Q: What surface does this binder cover? The target is an AMIN-like domain-containing protein from Lentzea: MKRFAAALIAVGTALSVVPQAAAAEYAELTNVRTGRHATFDRVVFDLTGGQPQDSASVVAQPENCGSGKPISAPGVEFLEVRLTPADAHGYTGSRNFTTPDLANVRSVVFTCDFEADLSIAIGLGRANAGYRAFFLTSPPRYVVDIDH

The starting design is a 63-residue minibinder: MTEEDKELFAEVMRNAAAVLNGEAEAQSPEFRRRTRETLLALAAKYPDSPDFEDADEIARQLQ

Modelled complex:
């Protein structure tokens, strides 16, 4: 009787704890609201569904994402916010409007609503404005504040 | 608000936004707590300011 000790080589898979960001969830834009506050202007994007990913960048000129053509709107520069995955297919308000009662924000312009890529540019009356953007849940909404 | 408090408000709101947007660097319990406490202290100092209209909701989400 030959005893073969099968050495079980347990390749220890270190469980990699990869931090898992919450998966981006599809949102639908239902409304856009604006308001002047004491120290900032606010633009609110009311949402249904889940919470998408967001990003923001400053651009000199808003452009339609499909055609590449410039979109005319007041602003010396534009804060373009992008929500993915999202759409505004049920949104019935204006997609290009001015905000004469705000201190810095001059306009709100939709730049993309295509293949779950929703982007909106906020025209600014002053360059290099401080800003912040964040999600709130009661009710679900994306908030963009632009410092006066 | 005083100029000092306006600067603190802008900073605390940027910090709150980082937490609420899920930025990995902003998720430590200490950072969340400091941000929440600073926001609520400013809100209590200026109870009639519309700048703090969402402070309670934000603070709840920072817990």
């Amino acid at each position: 009787m030959k005893r073969f000790a099968a050495a079980l080589i347990a390749v220890g898979t270190a469980l990699s704890v990869v931090p898992q960001a919450a998966a981006a969830e599809y949102a639908e834009l239902t409304n856009v609201r604006t308001g002047r506050h004491a120290t900032f202007d606010r633009v609110v994007f009311d949402l249904t569904g889940g919470q998408p990913q967001d990003s923001a960048s400053v651009v000199a000129q808003p452009e339609n994402c499909g055609s590449g053509k410039p979109i005319s709107a007041p602003g010396v520069e534009f804060l373009e916010v992008r929500l993915t995955p999202a759409d505004a297919h049920g949104y019935t308000g204006s997609r290009n409007f001015t905000t004469p009662d705000l201190a810095n924000v001059r306009s709100v312009v939709f730049t993309c609503d295509f293949e779950a890529d929703l982007s909106i540019a906020i025209g600014l009356g002053r360059a290099n404005a401080g800003y912040r953007a964040f999600f709130l849940t009661s009710p679900p909404r994306y908030v963009v504040d632009i410092d006066h | 608000m005083t100029e000092e408090d306006k600067e603190l408000f802008a900073e605390v709101m940027r910090n709150a936004a980082a937490v609420l947007n899920g930025e990995a660097e902003a998720q430590s319990p200490e950072f969340r707590r400091r941000t929440r406490e600073t926001l609520l202290a400013l809100a209590a100092k200026y109870p009639d300011s519309p700048d703090f209209e969402d402070a309670d909701e934000i603070a709840r989400q920072l817990q």

A: It covers a patch of strands and flanking loops. The binder's helix 1 lies over target F40 and F134, while helix 3 and the loop before it meet target H37, R42, L136 and R141. All structures and binding outcomes here are computed, not measured.

Q: Is the interaction likely to be reinforced by the binder mutation D54E?

A: No, it is likely undermined. On helix 3, D54 forms salt bridges with target R42 and R141 and rests on L136. Glutamate loses R42, suggesting that the longer acid fits less well between the arginines.

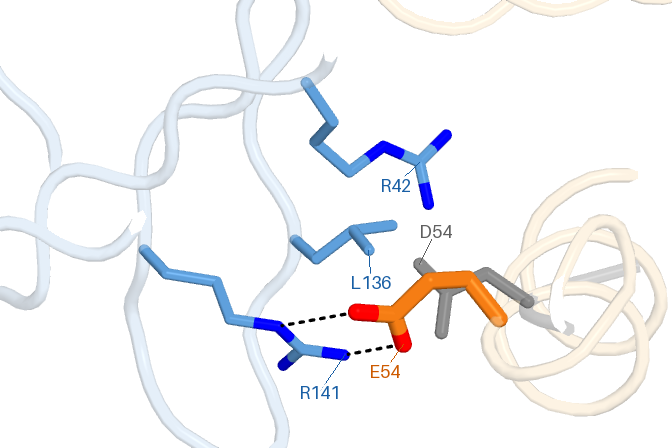
D54E beside R42, L136 and R141, with the old side chain gray, the new one orange and target residues blue. Only one of the repeated predictions is pictured each time, with dashes for its possible hydrogen bonds; the text follows the consensus of the predictions, so the two can differ.

Q: How does A17F affect recognition of the target?

A: Predicted recognition suffers badly. A17, on helix 1, sits against target F134. Phenylalanine also reaches R132 and A133, but binder M13 and N21 lose their packing on F134, so the ring may crowd its neighbours.

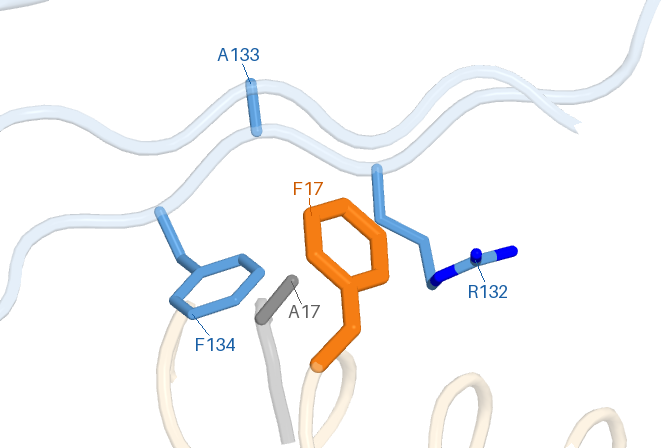
A17F with target R132, A133 and F134.

Q: Does E57W leave binding better or worse than in the working design?

A: Far worse, by prediction. E57, on helix 3, pairs with target R141, hydrogen-bonds to the backbone of T137 and S138, and packs on L136 and S138. Tryptophan cannot supply that acidic chemistry, and the mutant has no reliable placement.

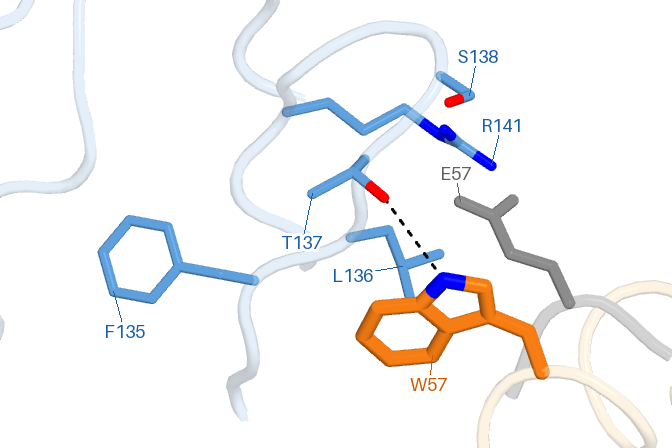
E57W with target F135 through S138 and R141.

Q: Do E53R and Q61R together impair binding?

A: Yes, predicted binding is severely impaired. On helix 3, E53 engages target H37 and forms a salt bridge with R42, while Q61 hydrogen-bonds to T137. No dependable complex emerges. Reversing the charge beside R42 is a plausible cause, but the pair doesn't isolate it.

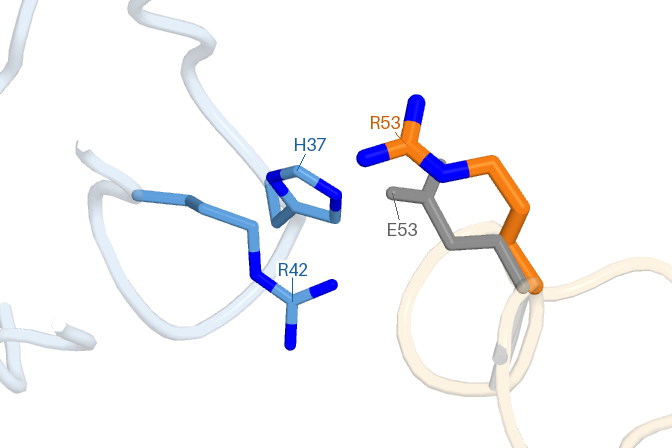
E53R laid onto the earlier pose, near target H37 and R42.

Q: Do E4A and F9Y reduce the binder's hold?

A: No, the modelled hold becomes firmer, and this mutant becomes the working design. Both lie on helix 1, where position 4 makes no lasting contact before or after. F9 packs on target F40; tyrosine keeps that, adds A38 and hydrogen-bonds to H37. Its hydroxyl is an appealing explanation, though E4A may contribute.

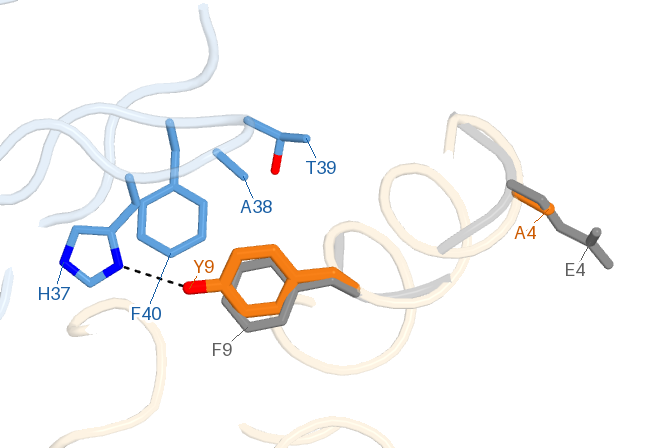
F9Y and E4A, the old binder laid onto the new pose, with target H37 through F40.

Q: Can Y9D with A17Y be regarded as beneficial?

A: No, the pair is predicted to be highly detrimental, leaving the binder's position uncertain. Aspartate removes the ring lying on target F40, and tyrosine adds bulk where A17 now meets R132 and F134. Either could be responsible.

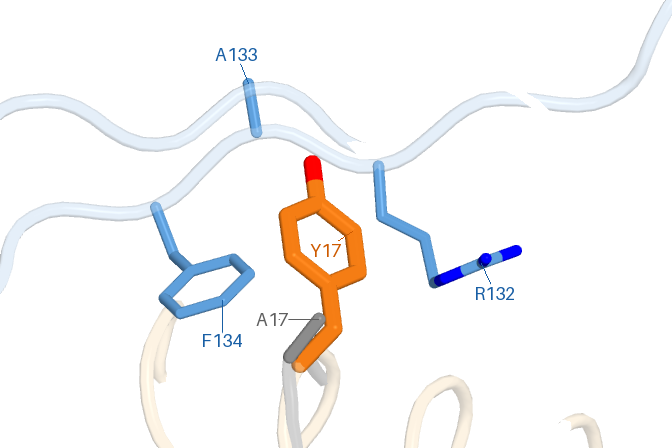
A17Y with target R132, A133 and F134.

Q: Is D51R likely to reinforce the interaction?

A: No, it likely undermines it greatly. D51, in the loop before helix 3, touches target H37 and hydrogen-bonds to the backbone of A38. Arginine instead reaches F40 and pairs with D147, but approaches the like-charged R132. The binder shifts and its Y9 loses the bond to H37, apparently costing more than the new salt bridge repays.

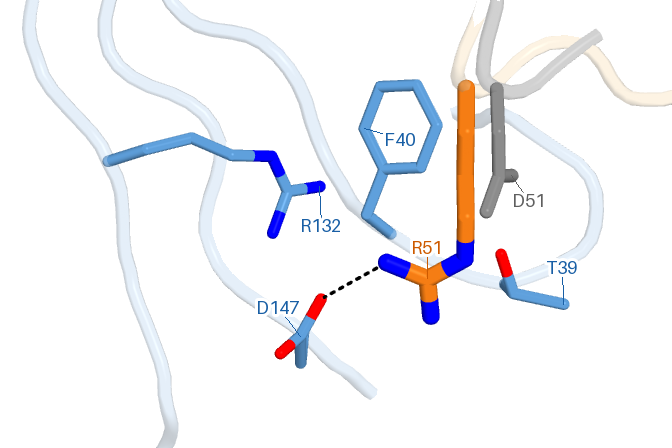
D51R, the old binder laid onto the new pose, with target T39, F40, R132 and D147.

Q: What does Q61R alone do to recognition?

A: Predicted recognition improves, and the mutation joins E4A and F9Y in the working design. By now Q61 only grazes target F135 through T137, whereas the longer arginine hydrogen-bonds to the backbone of F135. Binder A10 and R14 also gain packing on target T39 and R132. This points to E53R as the earlier pair's problem, although the background differs.

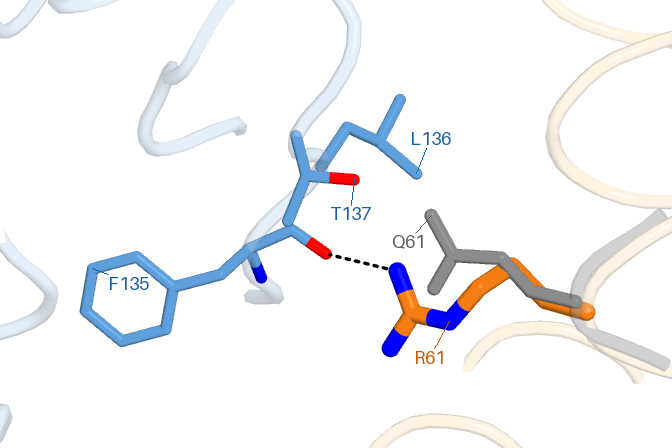
Q61R with target F135, L136 and T137.

Q: Is binding better or worse with Y9K and R61H?

A: Much worse, in the model. Lysine merely brushes target H37 and F40, which tyrosine engages, and the shorter histidine loses the backbone bond to F135. The blame cannot be divided between them.

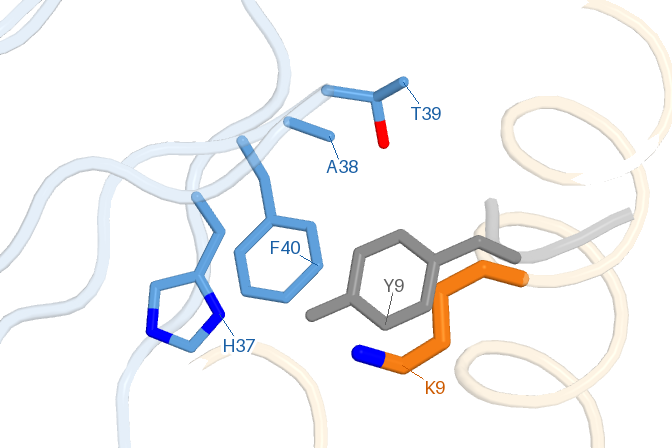
Y9K with target H37 through F40.

Q: Do Y9T and D51N impair binding?

A: Yes, computed binding drops sharply. Asparagine retains aspartate's contact with target H37 and its bond to the A38 backbone, while threonine keeps none of tyrosine's contacts. The missing ring seems the likelier cause, though the lost charge may matter too.

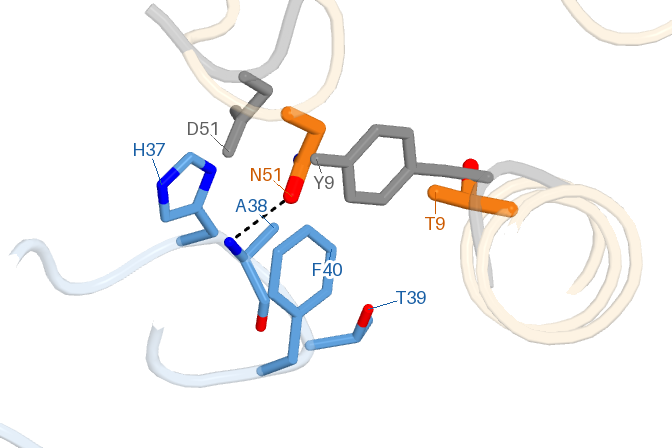
D51N and Y9T with target H37 through F40.

Q: Do K6M and D54E loosen the hold?

A: Yes, the expected hold is reduced. On helix 1, methionine keeps K6's packing on target T39 and adds A38. Glutamate this time retains R42 but loses R141, again suggesting that aspartate's length suits the site. K6M's own effect is unresolved.

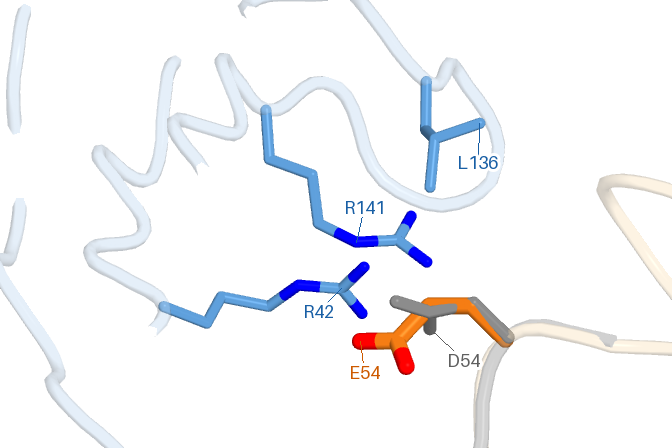
D54E with target R42, L136 and R141.

Q: Are P50Y and D54N beneficial for engagement?

A: No, they are predicted to be very detrimental, with no trustworthy pose. The binder's loop residue P50 hardly reaches target H37, but tyrosine could reshape that loop. Asparagine keeps D54's size while removing the charge that pairs with target R42 and R141.

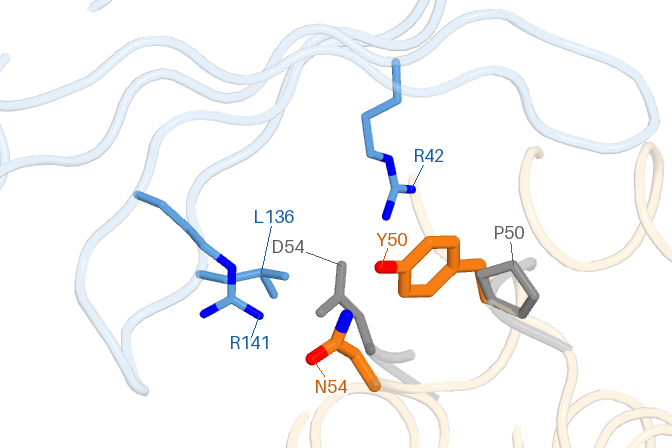
D54N and P50Y laid onto the earlier pose, with target R42, L136 and R141.

Q: Is the interaction likely reinforced by E57I?

A: No, it is likely much weakened. Isoleucine can form neither the salt bridge to target R141 nor the bonds to the T137 and S138 backbone, and it only skims L136. A hydrophobic side chain appears a poor substitute at this polar loop.

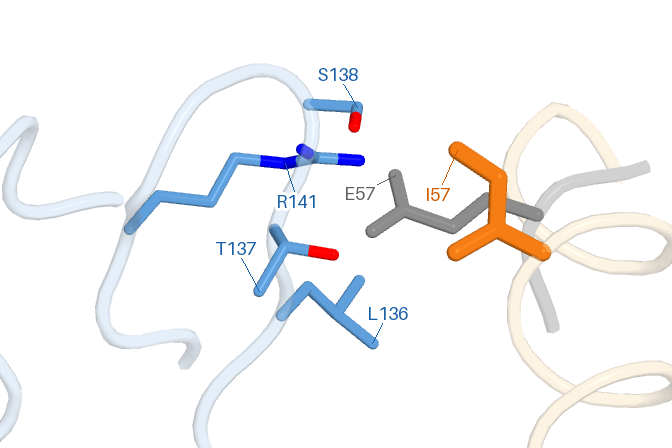
E57I with target L136 through S138 and R141.

Q: How does A10H affect recognition?

A: Modelled recognition suffers greatly. A10, on helix 1, rests on target T39. Histidine hydrogen-bonds to T39 and D147, but binder Y9 loses target H37 and A38. The larger side chain may displace more valuable contacts than it makes.

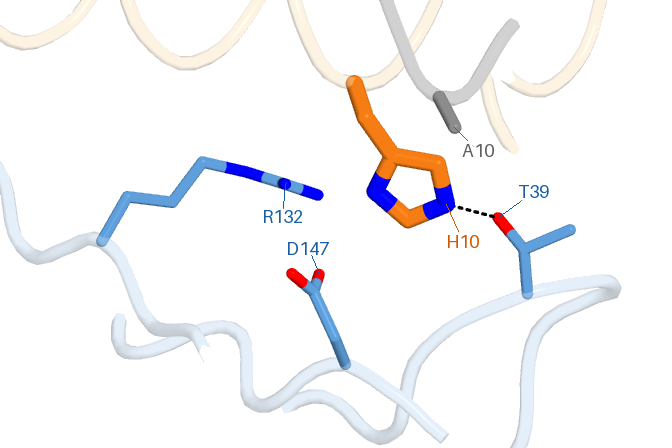
A10H with target T39, R132 and D147.

Q: Do E53K and E57W leave binding better or worse?

A: Far worse, as predicted, with no settled placement. E53 now scarcely touches target H37, while E57 still engages R141 and the neighbouring loop. E57W alone is very damaging in the starting design, so this reveals little about lysine.

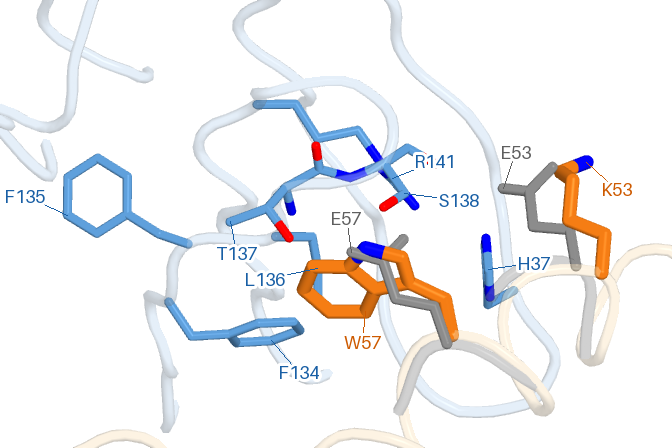
E57W and E53K laid onto the earlier pose, with target H37, F134 through S138 and R141.

Q: Do Y9R and A17Q impair binding?

A: Yes, predicted binding is heavily impaired, and the complex is too uncertain to read. Arginine replaces the ring on target F40, and glutamine lengthens the small residue against R132 and F134. Either fits earlier losses.

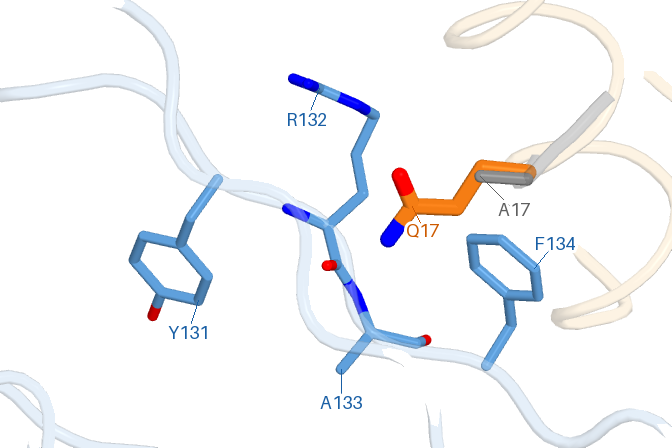
A17Q laid onto the earlier pose, with target Y131 through F134.

Q: Do D51E and E57K reduce the hold?

A: Yes, the expected hold is greatly reduced, and no convincing pose remains. Glutamate lengthens the residue bonded to the target's A38 backbone, while lysine puts positive charge where E57 pairs with R141. Repulsion is plausible but not isolated.

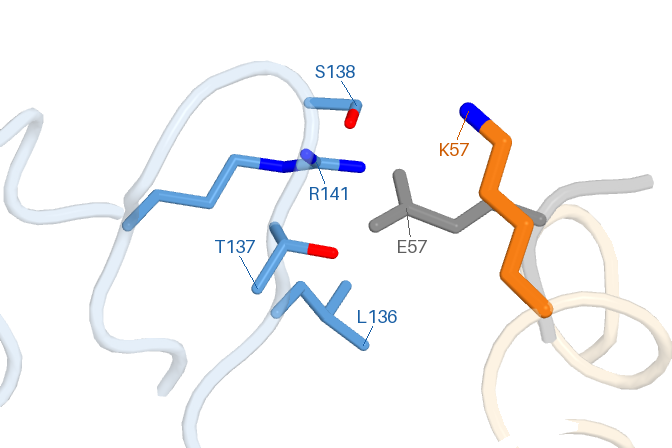
E57K with target L136 through S138 and R141.

Q: Which design comes out best overall?

A: The one carrying E4A, F9Y and Q61R, predicted to bind far better than the start, with a confidently modelled interface: MTEADKELYAEVMRNAAAVLNGEAEAQSPEFRRRTRETLLALAAKYPDSPDFEDADEIARRLQ

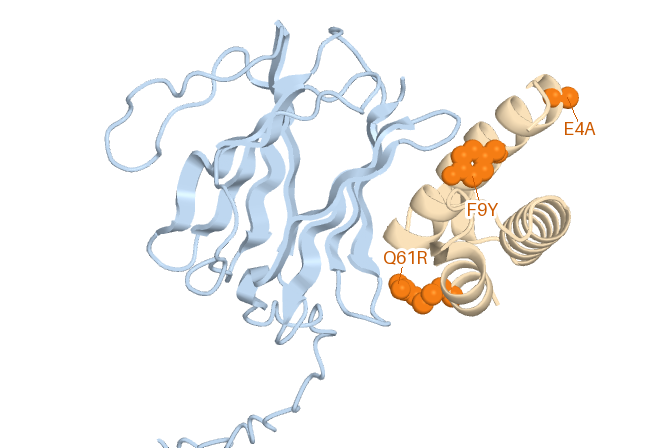
The final complex, target pale blue and binder pale orange, with side chains that differ from the start as orange spheres.

Q: What does this target want from a binder?

A: The predictions favor acids on helix 3: aspartate at 54 between target R42 and R141, and glutamate at 57 for R141 and the T137–S138 backbone. They also favor arginine at 61 for the F135 backbone, and a short acid at 51 beside target H37 and A38.

On helix 1, they favor tyrosine at 9, against target F40 and H37, and small alanines at 10 and 17, with binder M13 and L20 covering target F40 and F134. They argue against bulk at 10 or 17, losing the ring at 9, lengthening 54, and replacing the acids with basic or hydrophobic residues, even where the replacement makes new contacts.